Researcher: The binder covers a helical surface of a DUF4168 domain-containing protein from Flavobacteriia, where aromatic and aliphatic side chains lie among polar and charged ones.

The target sequence is: MKTIKSLVVLLGIFAFSQINAQEVTDYDLQNFARAYKEMLQLNNKAQKEMAQIISKEGMDLEVYHAINESKNSDYEPDVPKSEFTKYEEIQPEIEKVQNKLEQEVEKAYSKHDLSKQDYKAIAERVKQDQLLQIKLEKILSQI

The starting design, a 94-residue minibinder, is: SREDVLRMFELLREYAATDDPGERRRLRREAKELFRRASDEEVLIALGLPLGFEPNKLQQQWQAVLRAVAAGGGKSEPLRRFIDEVVDALRAQQ

In silico complex, binder last:
């Protein structure tokens, strides 16, 4: 019983270590770069869509972000109560944009032949390896 | 380029640290000119190295910087810490 449990734990550790130890090929790095740029573009599109929703409700973007940031702090923005009402009224539409973005980002990994885990592993390897950083910077400038 | 983004964040650090109203207006004007010349994509690519390649976080943090400069702010402790982190990380990669 202890031997079987120990073997299962060892196999789990071994599988996790193999994923992190894999070589990053030039093919993997190109797909990583394409995924990163697409995700940046998807994020930018979502930001513009949310800005349109905020503007359509008659809110200043600055006021929206002040209220939004107050949700995570003791900060109380000096804005009329009507702006808090507008903020709450648009949250369902804002959440739809955010959920759509989340779905599109998840598809971007597989679209570029990557899992989310592969993407994160490559990101960590690039952070630690100056040759990969130089290669990645060159790829990103070309695509 | 990464060098250009480093210079941009060094300017932002000076802007965040300065209390003189005339200097803040000058530095804010200079920062806005740099933002006009650099694309968001160029900046976000350069930030990927020091902050990891997490597009949601990078976009949010970069937009917070742009909003703070546009509003004439930029003195919040979280924003200063982010700017310092970027400067330190980009310099270490040089």
């Amino acid at each position: 019983m202890k031997t079987i449990k120990s073997l299962v734990v060892l196999l789990g550790i071994f599988a996790f270590s193999q994923i992190n130890a894999q070589e990053v090929t030039d093919y993997d790095l190109q797909n990583f770069a394409r995924a990163y740029k697409e995700m940046l573009q998807l994020n930018n599109k979502a930001q513009k869509e949310m800005a349109q929703i905020i503007s359509k409700e008659g809110m200043d973007l600055e006021v929206y972000h002040a209220i939004n940031e107050s949700k995570n702090s003791d900060y109380e923005p000096d804005v009329p109560k009507s702006e808090f009402t507008k903020y709450e009224e648009i949250q369902p539409e804002i959440e739809k944009v955010q959920n759509k973005l989340e779905q599109e980002v998840e598809k971007a990994y597989s679209k570029h032949d990557l899992s989310k885990q592969d993407y994160k592993a490559i990101a960590e390897r690039v952070k630690q390896d100056q040759l990969l950083q130089i290669k990645l910077e060159k790829i990103l400038s070309q695509i | 380029s990464r060098e250009d983004v480093l210079r941009m964040f060094e300017l932002l650090r000076e802007y965040a640290a300065t209390d003189d109203p005339g200097e803040r207006r000058r530095l804010r004007r200079e920062a806005k000119e740099l933002f006009r010349r650099a694309s968001d994509e160029e900046v976000l690519i350069a930030l990927g190295l020091p902050l990891g390649f997490e597009p949601n976080k990078l976009q949010q943090q970069w937009q917070a910087v742009l909003r703070a400069v546009a509003a004439g702010g930029g003195k919040s402790e979280p924003l200063r810490r982010f700017i310092d982190e970027v400067v330190d990380a980009l310099r270490a990669q040089q």

What holds the two together?

Modeller: All structures and binding changes here are computational predictions rather than observations. Binder F53 sits among target F32, Y36, A123, V126 and L136. Binder L44, I45 and P55 add hydrophobic contacts, while R2, E41 and R67 form salt bridges. Replacements always refer to the binder, and the parent is the best design so far.

Researcher: Does L49V+N56V+A71G bind more tightly or more loosely than the starting design?

Modeller: More loosely, by prediction. The shorter loop residue 49 trades target Q133 for K127, and valine cannot keep N56's hydrogen bond to target N43. G71 gives up a marginal contact, and binder R2 loses its salt bridge to target E137.

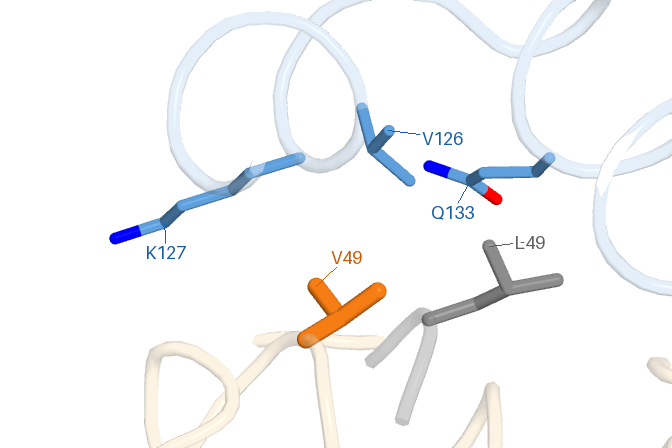
L49V near target V126, K127 and Q133, with the old side chain gray, the new one orange and target residues blue. These views use one predicted model apiece and draw its polar contacts as dashes; the text counts only contacts that most of the models share.

Researcher: Is G48F+F53W+N56L worse at binding than the parent?

Modeller: Yes, far worse in the model, with no reliable placement on the target. G48 lay beside target Y36 and F53 was already surrounded, so larger rings may not fit. Leucine also cannot replace N56's hydrogen bond.

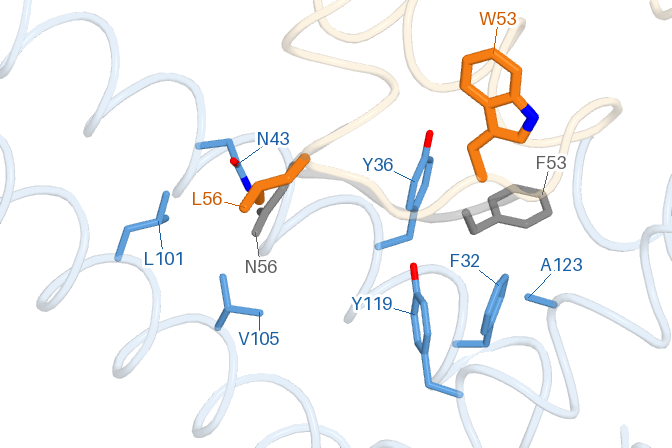
F53W and N56L laid onto the parent's pose, near target F32, Y36, N43 and Y119.

Researcher: Would you estimate that N56F+E85Q+Q93R improves, impairs or maintains binding?

Modeller: It is expected to impair it. F56 exchanges the hydrogen bond to target N43 for contact with L101 and V105. R93 hydrogen-bonds to the backbone of target K127, and position 85 stays off the interface. Binder R2's salt bridge goes again, and the new contacts apparently do not compensate.

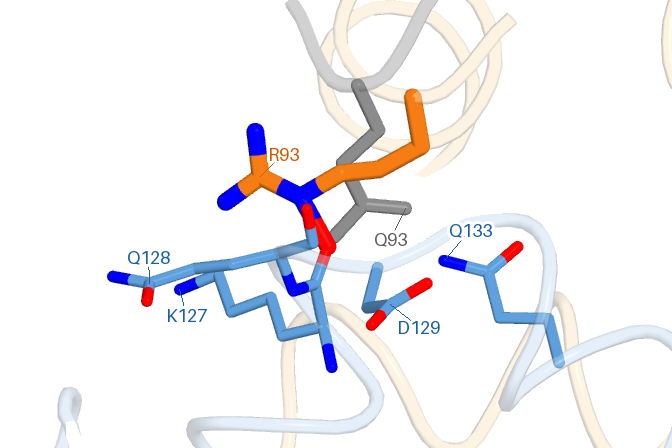
Q93R near target K127, Q128 and Q133, with the parent laid onto the new pose.

Researcher: Is L51M+S76D+Q93L a tighter or a looser binder?

Modeller: Predicted tighter, so it becomes the parent. Positions 51 and 76 make no lasting target contact, and L93, like the glutamine, only grazes target Q133. Binder E41 gains a hydrogen bond to target Q41, and G48 a backbone one to Y36. The benefit may be indirect, and no single replacement can be credited.

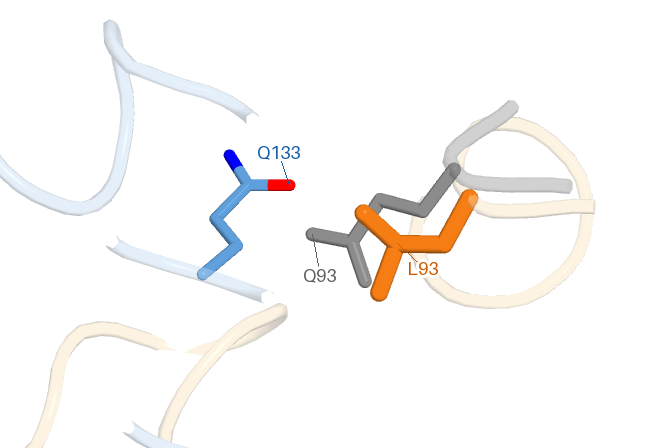
Q93L beside target Q133.

Researcher: Does L49Y+G52V bind worse than this new parent?

Modeller: Yes, it is predicted far worse, and its pose is unresolved. L49 rested against target Q133, while G52 had no stable contact. Tyrosine may crowd the site, or valine may disfavor a loop shape that glycine allows.

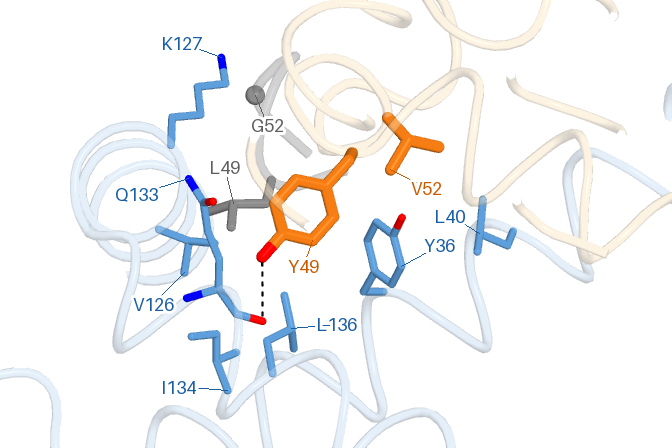
L49Y and G52V, with target residues including Y36, V126, Q133 and L136.

Researcher: What do you expect from D4A+F53M+D76S?

Modeller: Impaired binding is the prediction. Positions 4 and 76 are off the interface, but M53 merely brushes target Y36, abandoning the ring's pocket and the backbone hydrogen bond to target Y119. The binder shifts and loses the E41 and G48 hydrogen bonds. A flexible chain seems a poor substitute for the flat ring.

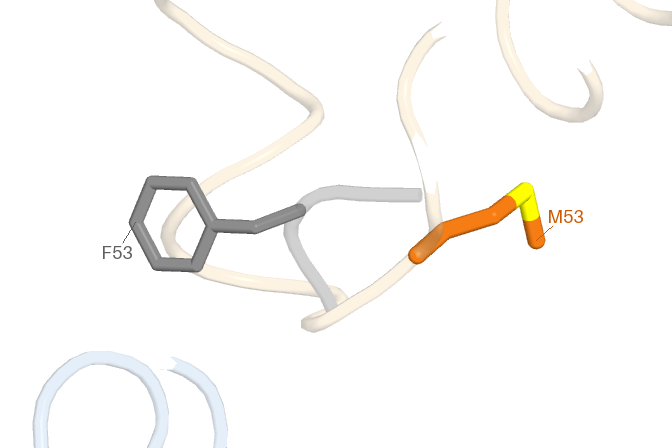
F53M, with the parent laid onto the new pose and no target residue close enough to draw.

Researcher: Tighter or looser for D4A+R29E?

Modeller: Tighter in the model, and both replacements carry forward. Neither position, in helices 1 and 2, holds a target contact before or after, so contacts do not explain the gain.

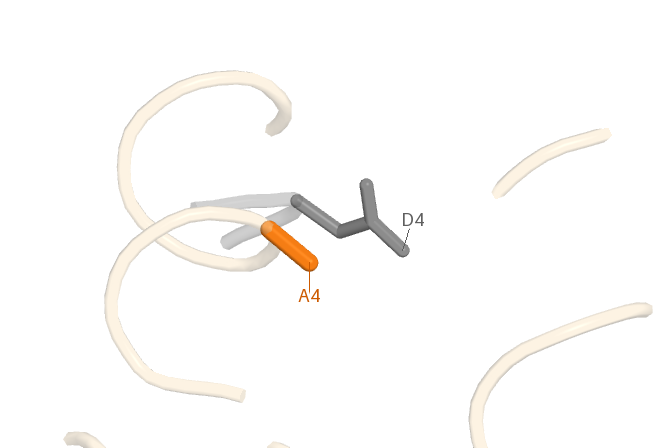
D4A, with no target residue close enough to draw.

Researcher: Is L44F+L49F worse than the parent?

Modeller: Yes, predicted binding is far worse. F44 keeps leucine's contact with target L40 and its backbone hydrogen bond to Y36. F49 leaves target V126 for L136 and E137 while keeping Q133, and binder G48 loses its hydrogen bond. The rings may disturb the end of helix 3.

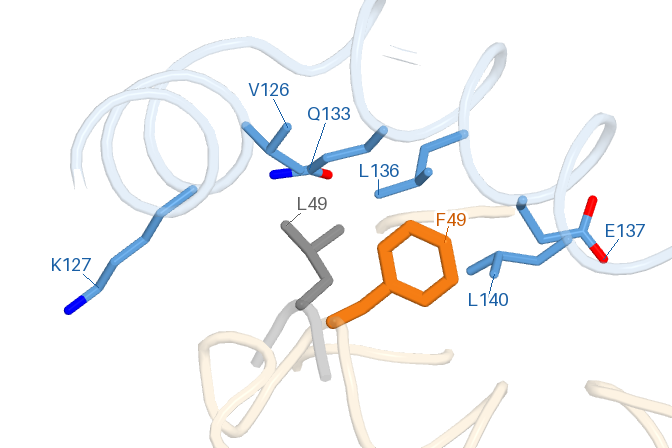
L49F among target V126, Q133, L136 and E137.

Researcher: Does L44F+L58Q improve, impair or maintain binding?

Modeller: It likely impairs it, according to the model. F44 again preserves the old contacts, and Q58 hydrogen-bonds to target Y36, which L58 only skimmed. The contacts do not account for the decline, though burying a polar amide can cost more than its bond repays.

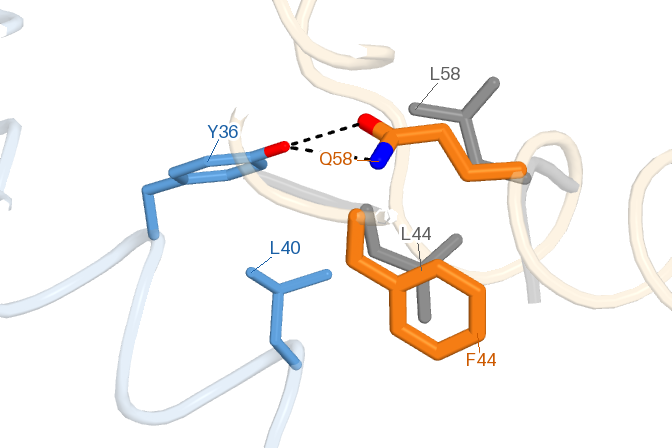
L44F and L58Q beside target Y36 and L40.

Researcher: Does G48Q+L49I+F53Y bind more tightly or more loosely?

Modeller: Far more loosely, by prediction, with no dependable pose. All three positions touched the target in the parent. Glutamine adds bulk beside target Y36, isoleucine changes the branching against V126 and Q133, and tyrosine brings a hydroxyl to a largely nonpolar pocket. Any of these could be responsible.

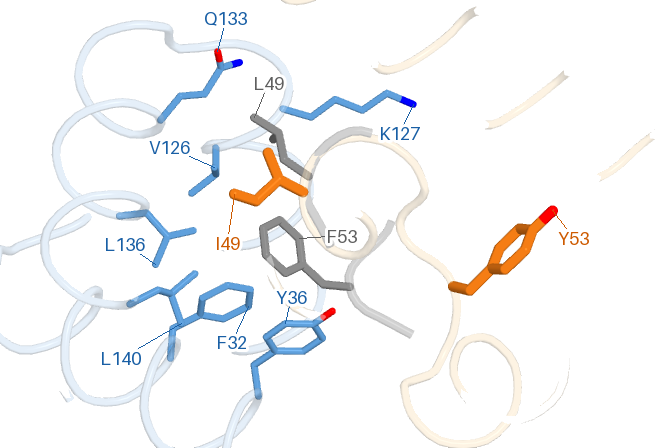
F53Y and L49I laid onto the parent's pose, near target F32, Y36, V126 and Q133.

Researcher: Is A46I+N56G+L66K worse at binding?

Modeller: No, it is predicted to be better and becomes the parent. Positions 46 and 66 stay off the target, and G56 only grazes target N43, as N56 did by this stage. Helix 1, however, engages differently: V5 and L6 meet target S141, and F9 meets E137, while R2's salt bridge disappears. That broader packing may explain the gain, but which replacement brings it about is unclear.

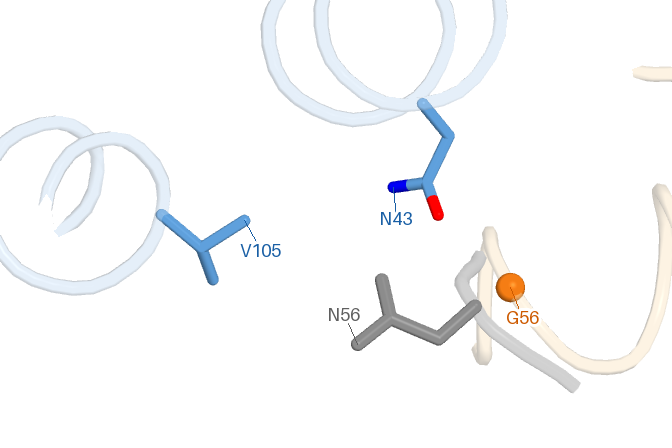
N56G near target N43 and V105.

Researcher: What is your estimate for T18S+L93Q?

Modeller: Modelled binding is impaired. Position 18 is away from the interface, and Q93 lies against target K127 as L93 did, while binder Q63 loses target Q47. Leucine may better suit lysine's hydrocarbon stem, although the contacts offer little explanation.

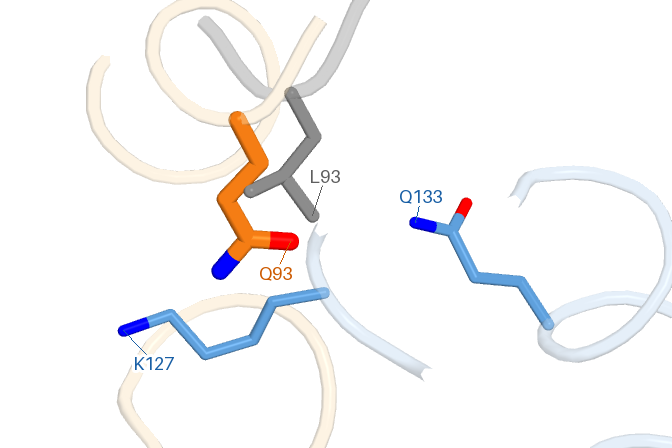
L93Q near target K127 and Q133.

Researcher: Is F9I+F53L+Q63M tighter or looser?

Modeller: The prediction is far looser. I9 loses target E137 and L140. L53 keeps its backbone hydrogen bond but no longer packs against target Y119 or L136, and M63 hardly reaches Q47. The binder shifts, and helix 1 loses target S141 and the R13 salt bridge to E137. Smaller aliphatic groups probably cannot cover what the rings did.

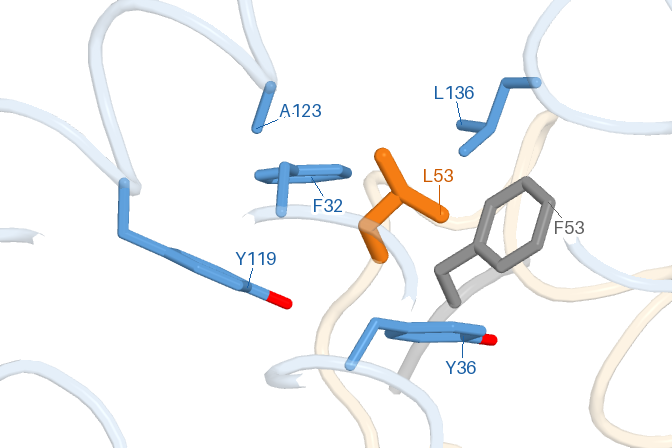
F53L among target F32, Y36, Y119, A123 and L136.

Researcher: Does Y15Q+I45R+G48A bind worse than the parent?

Modeller: Yes, worse in the model. Position 15 has no target contact. R45 keeps target L140 and reaches S141, while A48 presses against Y36 in place of glycine's backbone hydrogen bond. Binder R2 regains its salt bridge, but V5, L6 and F9 lose contacts, perhaps because the long arginine competes for that space.

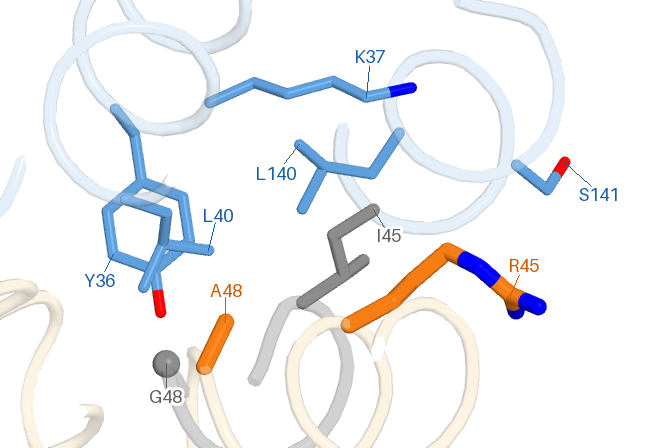
I45R and G48A near target Y36, L40, L140 and S141.

Researcher: Would P55I+L93W improve, impair or maintain binding?

Modeller: It is expected to impair it severely. I55 keeps proline's contacts with target Y36, M39 and L40 and adds N43, while W93 stays on K127. Yet the binder shifts, and G48 and F53 both lose their backbone hydrogen bonds. Proline may fix the start of helix 4 and the adjoining loop, though tryptophan could also contribute.

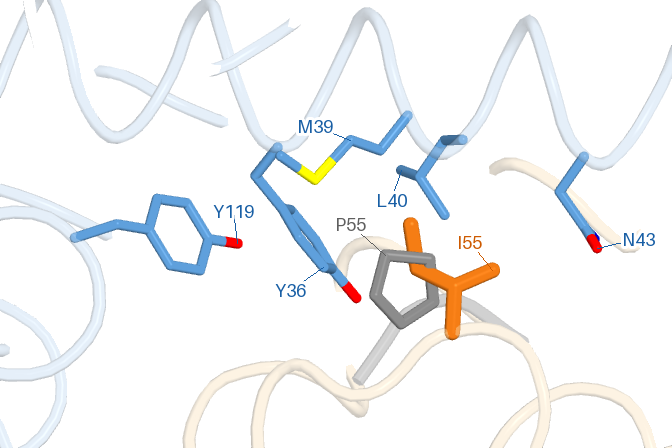
P55I against target Y36, M39, L40 and N43.

Researcher: Tighter or looser for I45A+R67E?

Modeller: Predicted looser. Alanine scarcely reaches target L140, which isoleucine covered. E67 gives up arginine's packing against target H65 and its salt bridge to E69, where a negative charge would presumably be repelled. Binder Q59 and Q63 also lose interactions with target Q47.

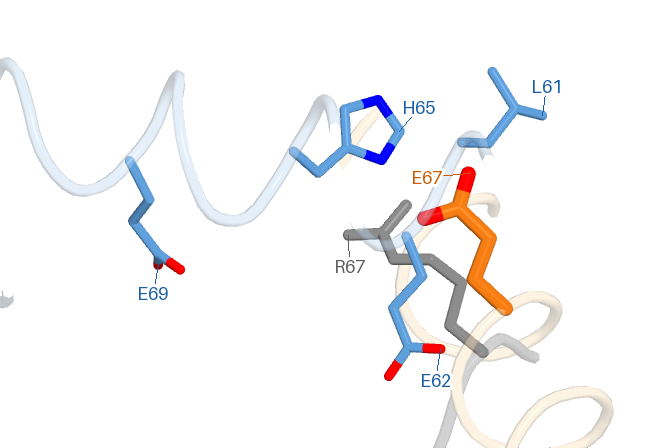
R67E near target L61, E62, H65 and E69.

Researcher: Is F9L+L44N worse than the parent?

Modeller: Yes, far worse by prediction. L9 loses target E137 and L140, and as with F9I, the binder shifts and helix 1 sheds its other contacts with S141 and E137. N44 keeps leucine's contacts, but sets a polar group against nonpolar target L40, which may add to the cost.

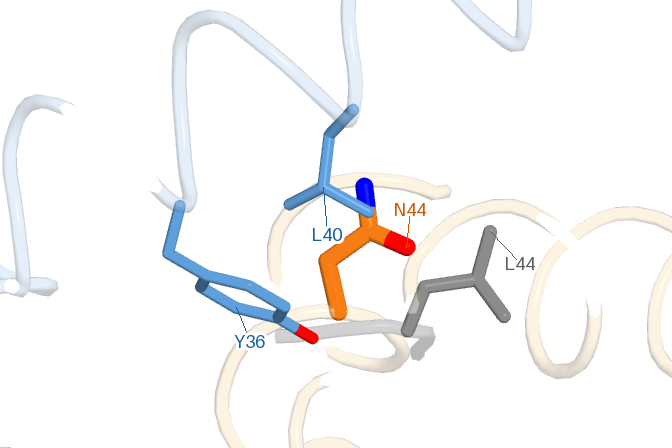
L44N beside target Y36 and L40.

Researcher: How would you estimate I45V+L93I?

Modeller: A large impairment is predicted. V45 still touches target L140, and I93 still touches K127. Binder E41 loses its hydrogen bond to target Q41, and Q63 its contact with Q47. These modest changes do not readily explain so large a drop.

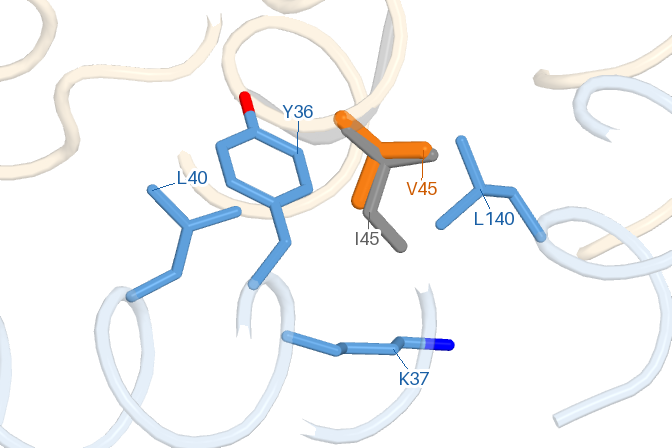
I45V near target Y36, K37, L40 and L140.

Researcher: Does E33R+F53K+L93Q bind more tightly or more loosely?

Modeller: Far more loosely in the model. Position 33 is off the interface and Q93 stays on target K127, but K53 leaves the pocket, only brushing Y36 and losing the backbone hydrogen bond to Y119. The binder shifts, and helix 1 loses target S141 and its salt bridge. A charged side chain is probably too costly to bury here.

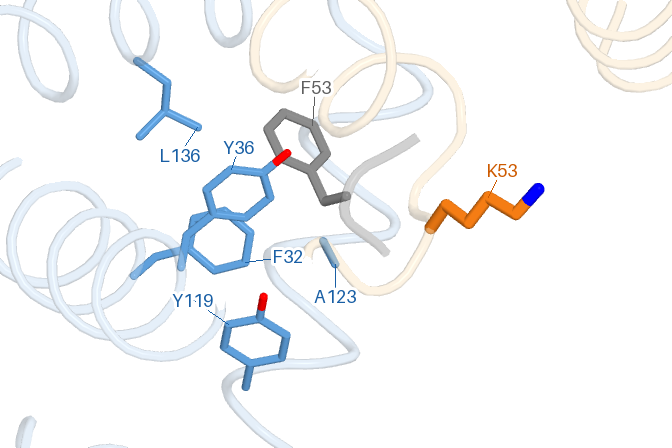
F53K, with target F32, Y36, Y119, A123 and L136.

Researcher: Which design is best overall?

Modeller: The one carrying L51M+S76D+Q93L, D4A+R29E and A46I+N56G+L66K. It is predicted to bind far better than the start, with a confidently modelled interface.

Its sequence is: SREAVLRMFELLREYAATDDPGERRRLREEAKELFRRASDEEVLIILGLPMGFEPGKLQQQWQAVKRAVAAGGGKDEPLRRFIDEVVDALRALQ

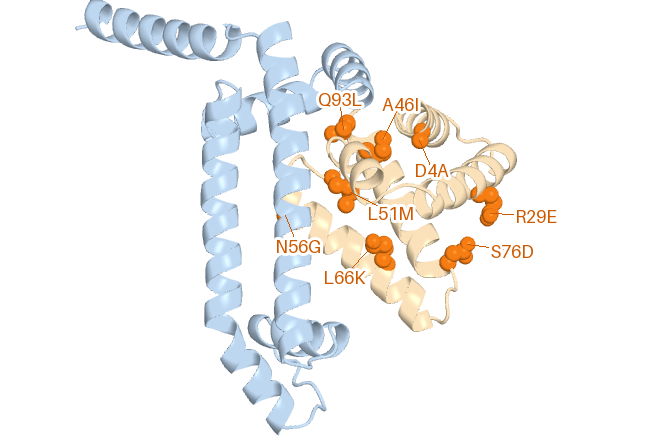
The whole final complex, with the target pale blue, the binder pale orange and side chains that differ from the start as orange spheres.

Researcher: What does this target want from a binder?

Modeller: The predictions favor phenylalanine at binder position 53, filling the pocket of target F32, Y36, Y119, A123 and L136 and hydrogen-bonding through its backbone to Y119. Around it they favor glycine at 48 and proline at 55 beside target Y36, leucines at 44 and 49 against target L40 and Q133, and isoleucine at 45 against target L140. In helix 1, binder F9 covers target E137 and L140, with V5 and L6 on S141.

At the rim, the favored design pairs binder R13 and R67 with target E137 and E69, binder E41 with target Q41, binder Q59 and Q63 with target Q47, and binder L93 with target K127.

The predictions argue against replacing either phenylalanine, adding bulk at 48, reshaping the hydrophobic side chains at 44, 45 and 49, or reversing the charge at 67. Because replacements always came in groups, each preference remains an inference. The predicted gains came from keeping this core intact while changing positions that had little or no direct contact with the target.